The target is a DUF2249 domain-containing protein from Thermoprotei.

Target sequence: MTKYRLRVKSAKDLEDKLLVLRGGLKKDDRLEVILSNFYDLPKIPRILIKLGFSLIRAHELPNGDVVMEIVFRFPPRKV

Starting nanobody, numbered sequentially along the chain: QVQLVESGGGLVQAGDSLRLSCAASGLTFGDYIMGWFRQAPGREREFVASINSAGNPSYGTDSVKGRFAISRDNAKNTMYLQMNSLKPEDTAVYYCAASDLRRSGEAKLYWGQGTQVTVSS

Predicted starting complex, target first:
């Protein structure tokens, strides 16, 4: 099972990184995402759905970072 | 250390074409996913296009997809953005981006410093 790690400082940072990285992902590839901006957490579900990812689990670390496991479920259609 | 340097920007008229280049160093270029972003004044940075290590492209919107073409030349460690039928709304700083995927360690996204494209009506 392929698992990648990604550290992001905001919802926008996550979106930009996933837009590039998903070009190298296959369906069902997993990422562990560490978000250092807890206040952006409400924005995350829409970004994930838009880019073809599902959230599997999330939890907060003692330092306030949020750790999320996401899965690439819906690759964009080929043209 | 990874370095990305954009070139090919400039001032052009609506309807013109322009080709941007991104020269990469400090990386094994063929292993990287390459991308273009743009940022117009007062707006958030916007995804334009990406191209994976196999040469498969992805585009941000249908308007860009029909007018812009991303490509790469792995022998020259260079990615390109061919921009056709340019419109004033394409005016922005264009940024090159690069990322690799690693099973261990942290996936990173590297950025260039940008090149200005200005399209006058």
């Amino acid at each position: 099972m392929t698992k990648y790690r990604l550290r992001v400082k905001s919802a926008k940072d996550l979106e930009d990184k996933l837009l590039v990285l998903r070009g190298g992902l296959k369906k069902d590839d997993r990422l562990e995402v560490i978000l250092s901006n807890f206040y952006d957490l409400p924005k995350i579900p829409r970004i994930l759905i838009k880019l073809g990812f599902s959230l599997i689990r999330a939890h907060e670390l003692p330092n306030g970072d949020v750790v999320m496991e996401i899965v690439f479920r819906f690759p964009p259609r080929k043209v | 250390q990874v370095q990305l340097v954009e070139s090919g920007g400039g001032l052009v008229q609506a309807g013109d074409s322009l080709r941007l280049s991104c020269a990469a160093s400090g990386l094994t270029f063929g292993d990287y996913i390459m991308g273009w972003f743009r940022q117009a004044p007062g707006r958030e940075r916007e995804f334009v296009a990406s191209i994976n290590s196999a040469g498969n492209p992805s585009y941000g919107t249908d308007s860009v997809k029909g007018r812009f073409a991303i490509s790469r030349d792995n022998a020259k460690n260079t990615m390109y953005l061919q921009m056709n039928s340019l419109k004033p709304e394409d005016t922005a700083v264009y940024y090159c981006a690069a990322s690799d995927l690693r099973r261990s360690g942290e996936a990173k996204l590297y950025w260039g410093q940008g090149t200005q494209v200005t399209v006058s009506s």

All structures and binding changes described here are computed predictions, not measurements.

When R103D is applied to the starting nanobody, our first reference, predicted binding should stay about the same. Arg103 in CDR3 only grazes the target's Thr2, Lys3 and Tyr4, and aspartate finds no lasting partner. With so little contact at stake, even a charge reversal seems to matter little. The change is not kept.

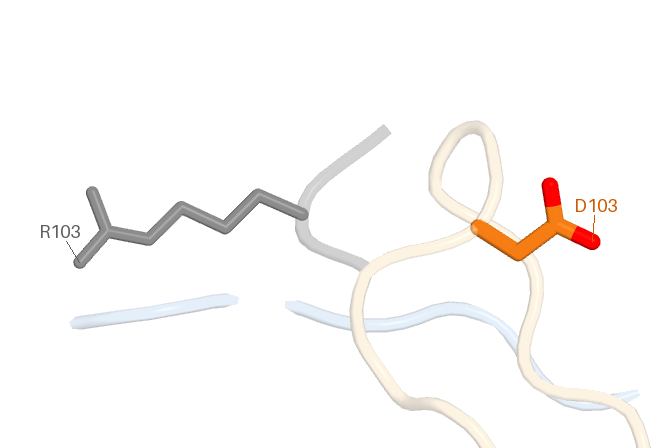
R103D, with the old binder laid onto the new pose, the old side chain gray and the new one orange; target residues, blue in the close-ups, are too distant to appear here. Throughout, dashed lines are the polar contacts of just the one model drawn; only those that persist from model to model count as bonds in the text.

As a result of S99Y, predicted affinity falls sharply. Ser99 in CDR3 rests against Leu21 on the target's helix, and with tyrosine the model cannot place the binder reliably. A likely reason is that an aromatic ring needs far more room than this site offers.

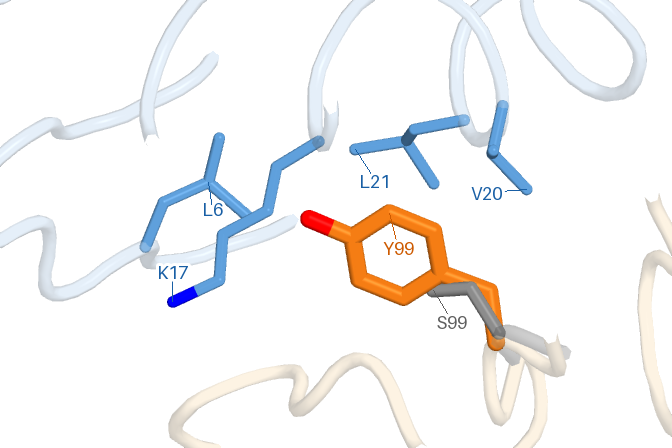
S99Y beside the target's Leu6, Lys17, Val20 and Leu21.

Per the model, S99V probably impairs recognition of the target. The loss is clear, though smaller than with tyrosine. Valine might seem a natural partner for the target's Leu21, but the pose becomes uncertain, perhaps because a branched side chain fits poorly in this design. Serine stays.

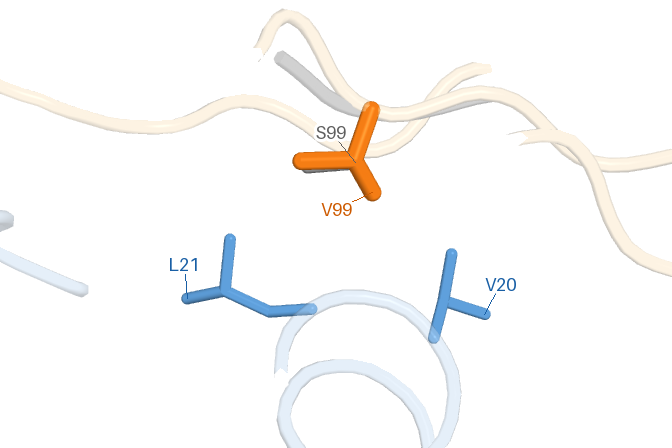
S99V beside the target's Val20 and Leu21.

The next step, N52S+S99N, greatly weakens predicted affinity. In the reference, Asn52 in CDR2 lies against the target's Gly23 and hydrogen-bonds to its backbone, while Ser99 meets target Leu21. The variant has no dependable pose. Serine may be too short at 52, or asparagine too large at 99, and this step cannot separate the two.

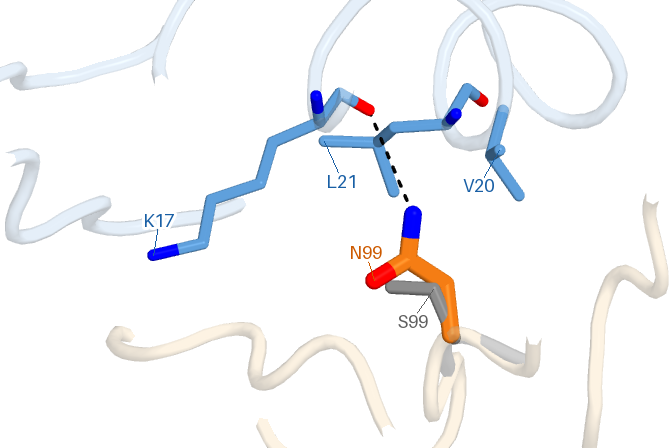
S99N with the target's Lys17, Val20 and Leu21.

After R102L+G105V, modelled binding deteriorates. Both CDR3 residues are peripheral, with Arg102 brushing the target's Tyr4 and Gly105 its Arg5, yet the variant cannot be placed with confidence. Such faint contacts do not explain the loss. Replacing a flexible glycine or an exposed charge may alter the loop, and neither change is kept.

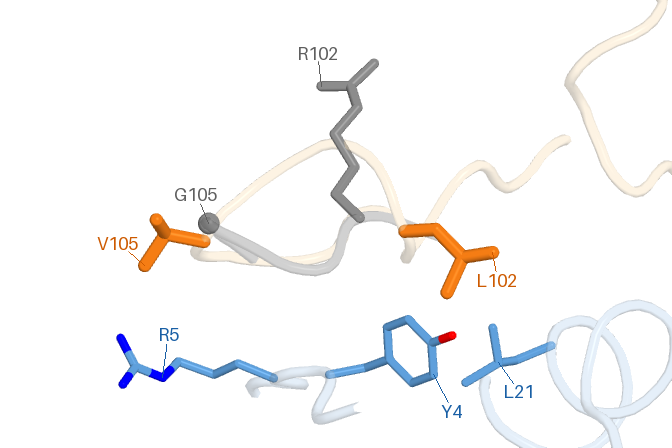
R102L+G105V near the target's Tyr4, Arg5 and Leu21.

Our model estimates that I33K+R103G greatly diminishes binding. Ile33 in CDR1 covers the target's Val20, Leu21 and Gly24, whereas Arg103 hardly reaches the target. No reliable pose emerges for the variant. Burying a lysine against a nonpolar patch is a plausible cost, although glycine could also loosen CDR3.

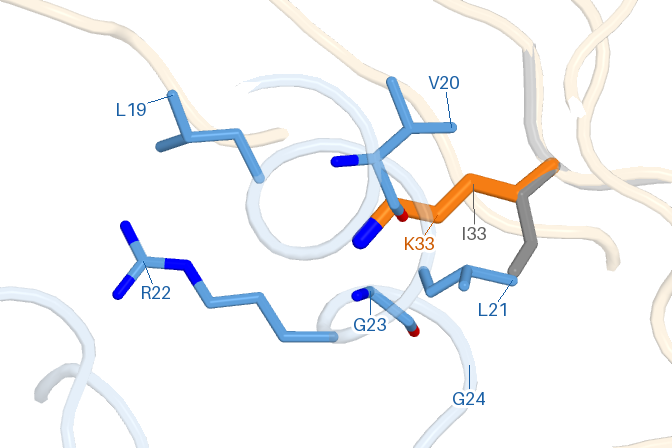
I33K, with the variant laid onto the earlier design's pose, beside target residues Leu19 through Gly24.

When S58R is applied, predicted binding should remain much as it is. Ser58 in CDR2 just reaches the target's Arg22, and the new arginine puts a second positive charge near it. Any repulsion appears to be tolerated, perhaps because both side chains are flexible, but the reference stays the same.

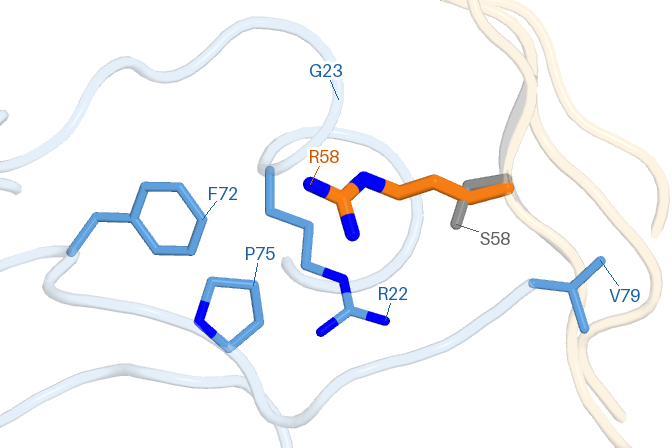
S58R with the target's Arg22, Gly23, Phe72, Pro75 and Val79.

As a result of I33V, predicted affinity increases. Isoleucine contacts the target's Val20, Leu21 and Gly24, while valine keeps Val20 and trades the other two for Gly23. It remains nonpolar and branched but is one carbon smaller, which may let CDR1 settle more comfortably against the glycines at the end of the helix. This variant becomes the reference.

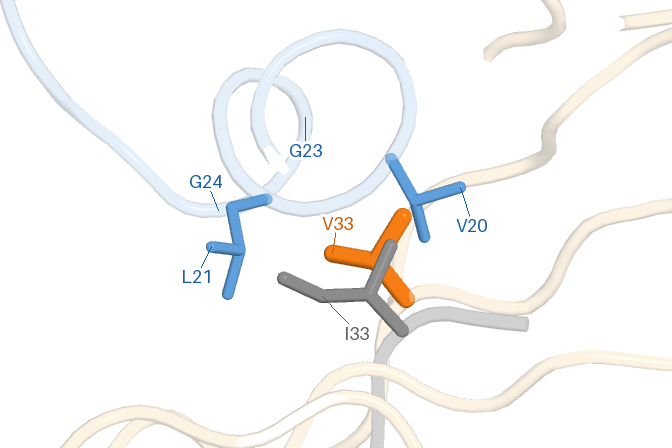
I33V against the target's Val20, Leu21, Gly23 and Gly24.

Per the model, S99I probably impairs recognition severely. In the new reference, Ser99 touches both Val20 and Leu21 of the target, and isoleucine leaves the pose unresolved. Together with the tyrosine and valine results, this suggests that limited space outweighs the appeal of a hydrophobic match.

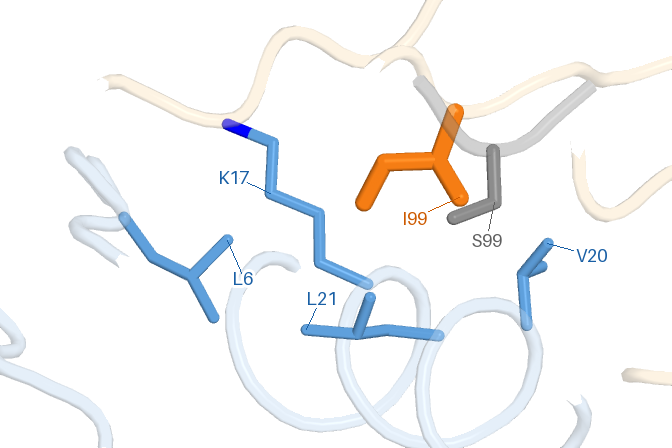
S99I among the target's Leu6, Lys17, Val20 and Leu21.

The next change, R103K, improves predicted affinity. Arg103 has no persistent target contact in this reference, whereas lysine lies against the target's Thr2. The charge is unchanged, so the slimmer end of lysine may simply fit better beside the target's N-terminus. Lys103 joins Val33 in the reference.

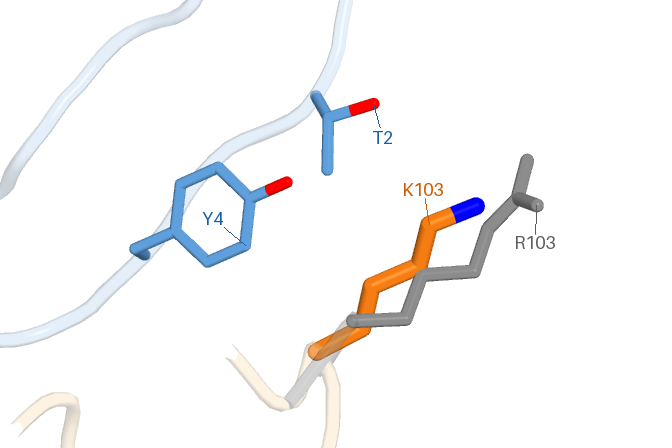
R103K near the target's Thr2 and Tyr4.

After S99V+K108I, computed binding remains comparable. Val99 contacts the target's Leu21 as serine does, and Ile108 gives up lysine's faint touch on that residue. Elsewhere in CDR3, Leu101 gains a backbone hydrogen bond to target Tyr4, Ser104 meets target Lys3, and Gly105 pairs with that lysine's backbone. In exchange, Leu101, Lys103 and Ala107 lose contact with the target's Leu25, Thr2 and Leu21, respectively.

Valine is thus tolerated at 99 here, but whether K108I or the earlier changes allow this is unclear. The pair is not carried forward.

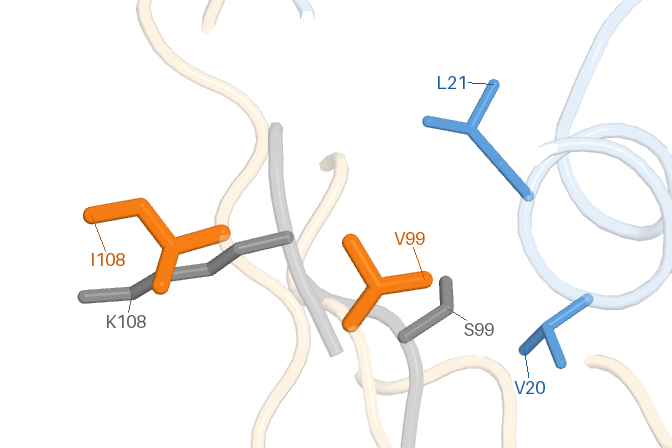
S99V+K108I with the target's Val20 and Leu21.

Our model estimates that S58I+A107N greatly boosts binding. Where Ser58 only skims the target's Arg22, Ile58 makes nonpolar contact with its Pro76. In CDR3, Asn107 retains alanine's backbone pairing with target Arg5 and its contact with target Leu21, and the side-chain amide adds a hydrogen bond to the Arg5 backbone. An amide suits the exposed backbone of a strand, much as isoleucine suits a proline ring.

The binder's Ser99 and Leu109 also pick up target Val20 and Asp16, while its Asn52 and Leu101 lose packing with target Gly23 and Leu25. Either change or both could drive the gain, and both enter the reference.

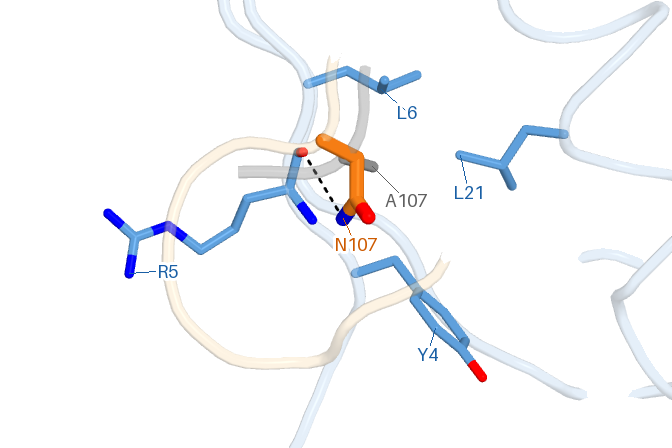
A107N alongside the target's Tyr4, Arg5, Leu6 and Leu21.

When S50N+N56G is applied, binding is expected to weaken sharply. In CDR2, Ser50 lightly touches the target's Leu19 and Val20, and Asn50 hydrogen-bonds to the backbone of both. Gly56 loses a marginal contact with target Lys78. Meanwhile, Leu101 regains target Leu25 and Asn107 leaves target Leu21. These contacts do not account for so large a drop. Burying an amide or making CDR2 more flexible may cost more than the new bonds return.

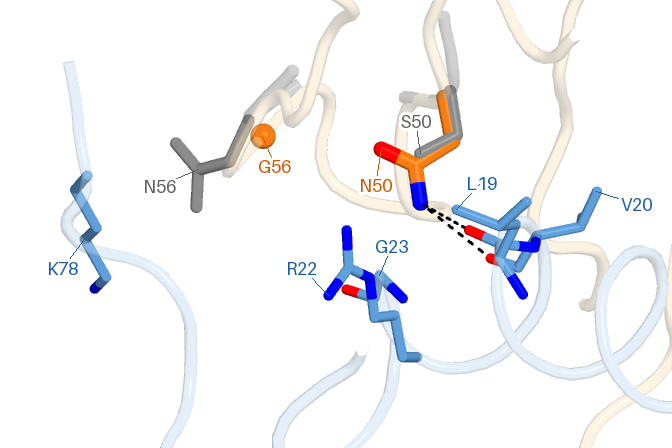
S50N+N56G with the target's Leu19, Val20, Arg22, Gly23 and Lys78.

As a result of N52G, predicted affinity decreases steeply. A backbone hydrogen bond replaces asparagine's side-chain bond to target Gly23. Val33 gains target Leu21, and Ser50 bonds to the backbone of target Leu19 and Val20. However, Ser99, Lys103 and Glu106 lose packing with the target's Val20, Tyr4 and Arg7. The binder may be shifting toward CDR2 at the expense of CDR3.

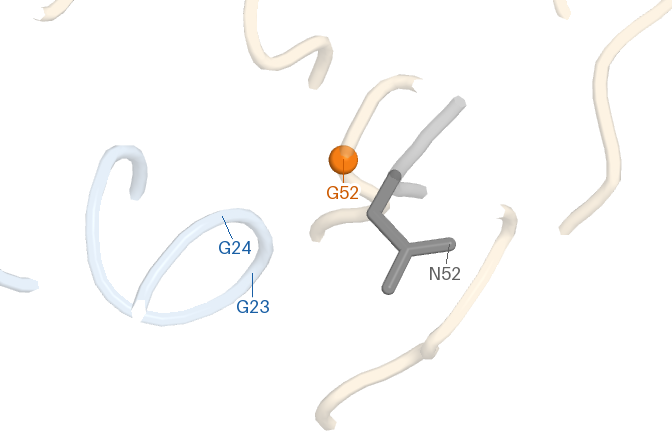
N52G beside the target's Gly23 and Gly24.

Per the model, N52T probably impairs recognition by a wide margin. Threonine touches the target's Gly23 but lacks the hydrogen bond to its backbone, and a new contact between Asn107 and target Tyr4 does not compensate. Asparagine seems to have the reach and geometry this end of the helix needs, and it stays.

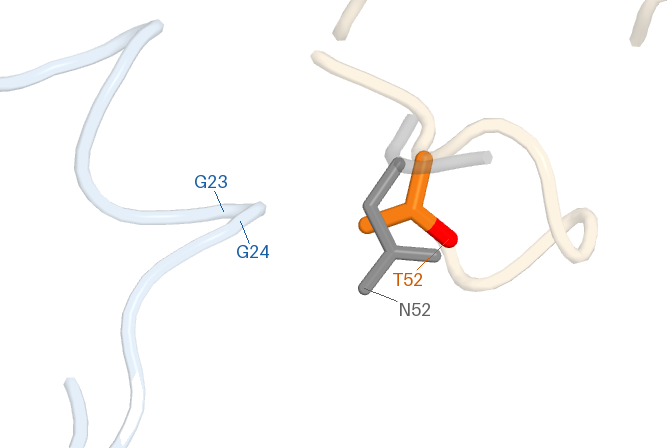
N52T beside the target's Gly23 and Gly24.

The reversion K103R leaves predicted affinity essentially as is. Lys103 now contacts both Thr2 and Tyr4 of the target, and arginine keeps these contacts and hydrogen-bonds to both. Asn107 trades target Leu21 for Tyr4. The extra bonds may bring little because they compete with water. Lysine's earlier advantage appears to depend on context, but it remains in the reference.

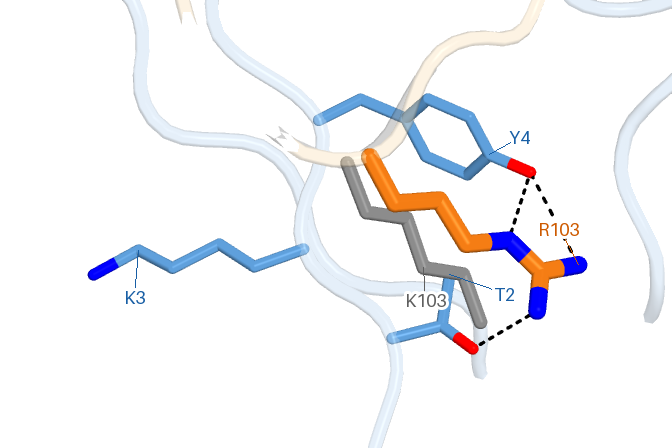
K103R near the target's Thr2, Lys3 and Tyr4.

After I58G, modelled binding deteriorates severely. Glycine removes the side chain that meets the target's Pro76, and the pose is no longer trustworthy. This supports a role for Ile58, although glycine may also loosen the backbone, so it does not settle how much of the earlier gain comes from S58I.

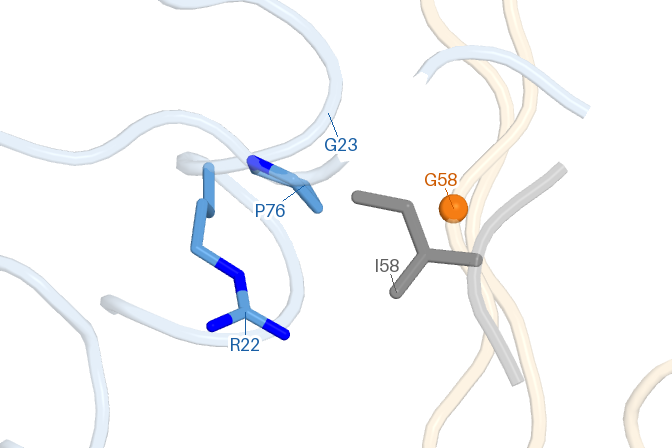
I58G with the target's Arg22, Gly23 and Pro76.

The best design overall carries I33V+S58I+R103K+A107N and is predicted to bind far better than the start, with a confidently modelled interface.

Final sequence: QVQLVESGGGLVQAGDSLRLSCAASGLTFGDYVMGWFRQAPGREREFVASINSAGNPIYGTDSVKGRFAISRDNAKNTMYLQMNSLKPEDTAVYYCAASDLRKSGENKLYWGQGTQVTVSS

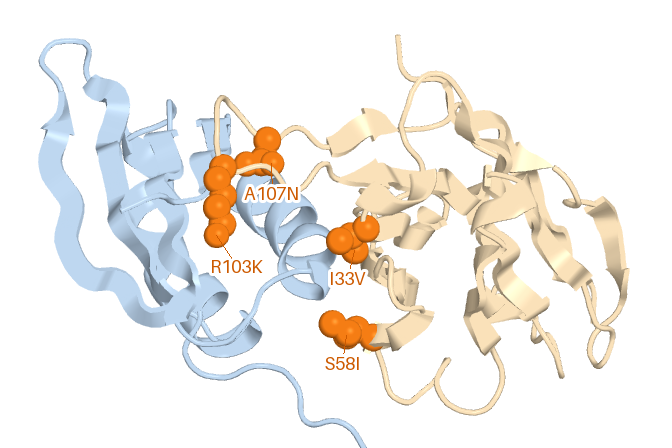
The whole final complex, with the target pale blue, the binder pale orange and the side chains that differ from the start as orange spheres.

The predictions favor a binder that covers the target's helix around Leu19, Val20 and Leu21 with closely fitting, mostly nonpolar side chains. The binder's Val33, Phe37, Phe47, Leu101 and Leu109 provide that surface, with a small serine at 99. Its Arg45 forms a salt bridge with target Asp16, and its Glu106 meets target Arg7. Of these positions, only 33 and 99 are tested here.

Around that core, they favor amides that reach the target's backbone, with Asn52 bonding to target Gly23 and Asn107 to target Arg5, and a hydrophobic Ile58 against target Pro76. The gain from Ile58 and Asn107 is seen only as a pair. At binder position 103, lysine and arginine serve about equally in the final design.

They argue against added bulk at 99, where even valine is tolerated in only one setting, against shortening Asn52, and against glycine at 58. I33K+R103G, R102L+G105V and S50N+N56G are also disfavored, though only as pairs. Extra hydrogen bonds alone are no assurance of better predicted binding.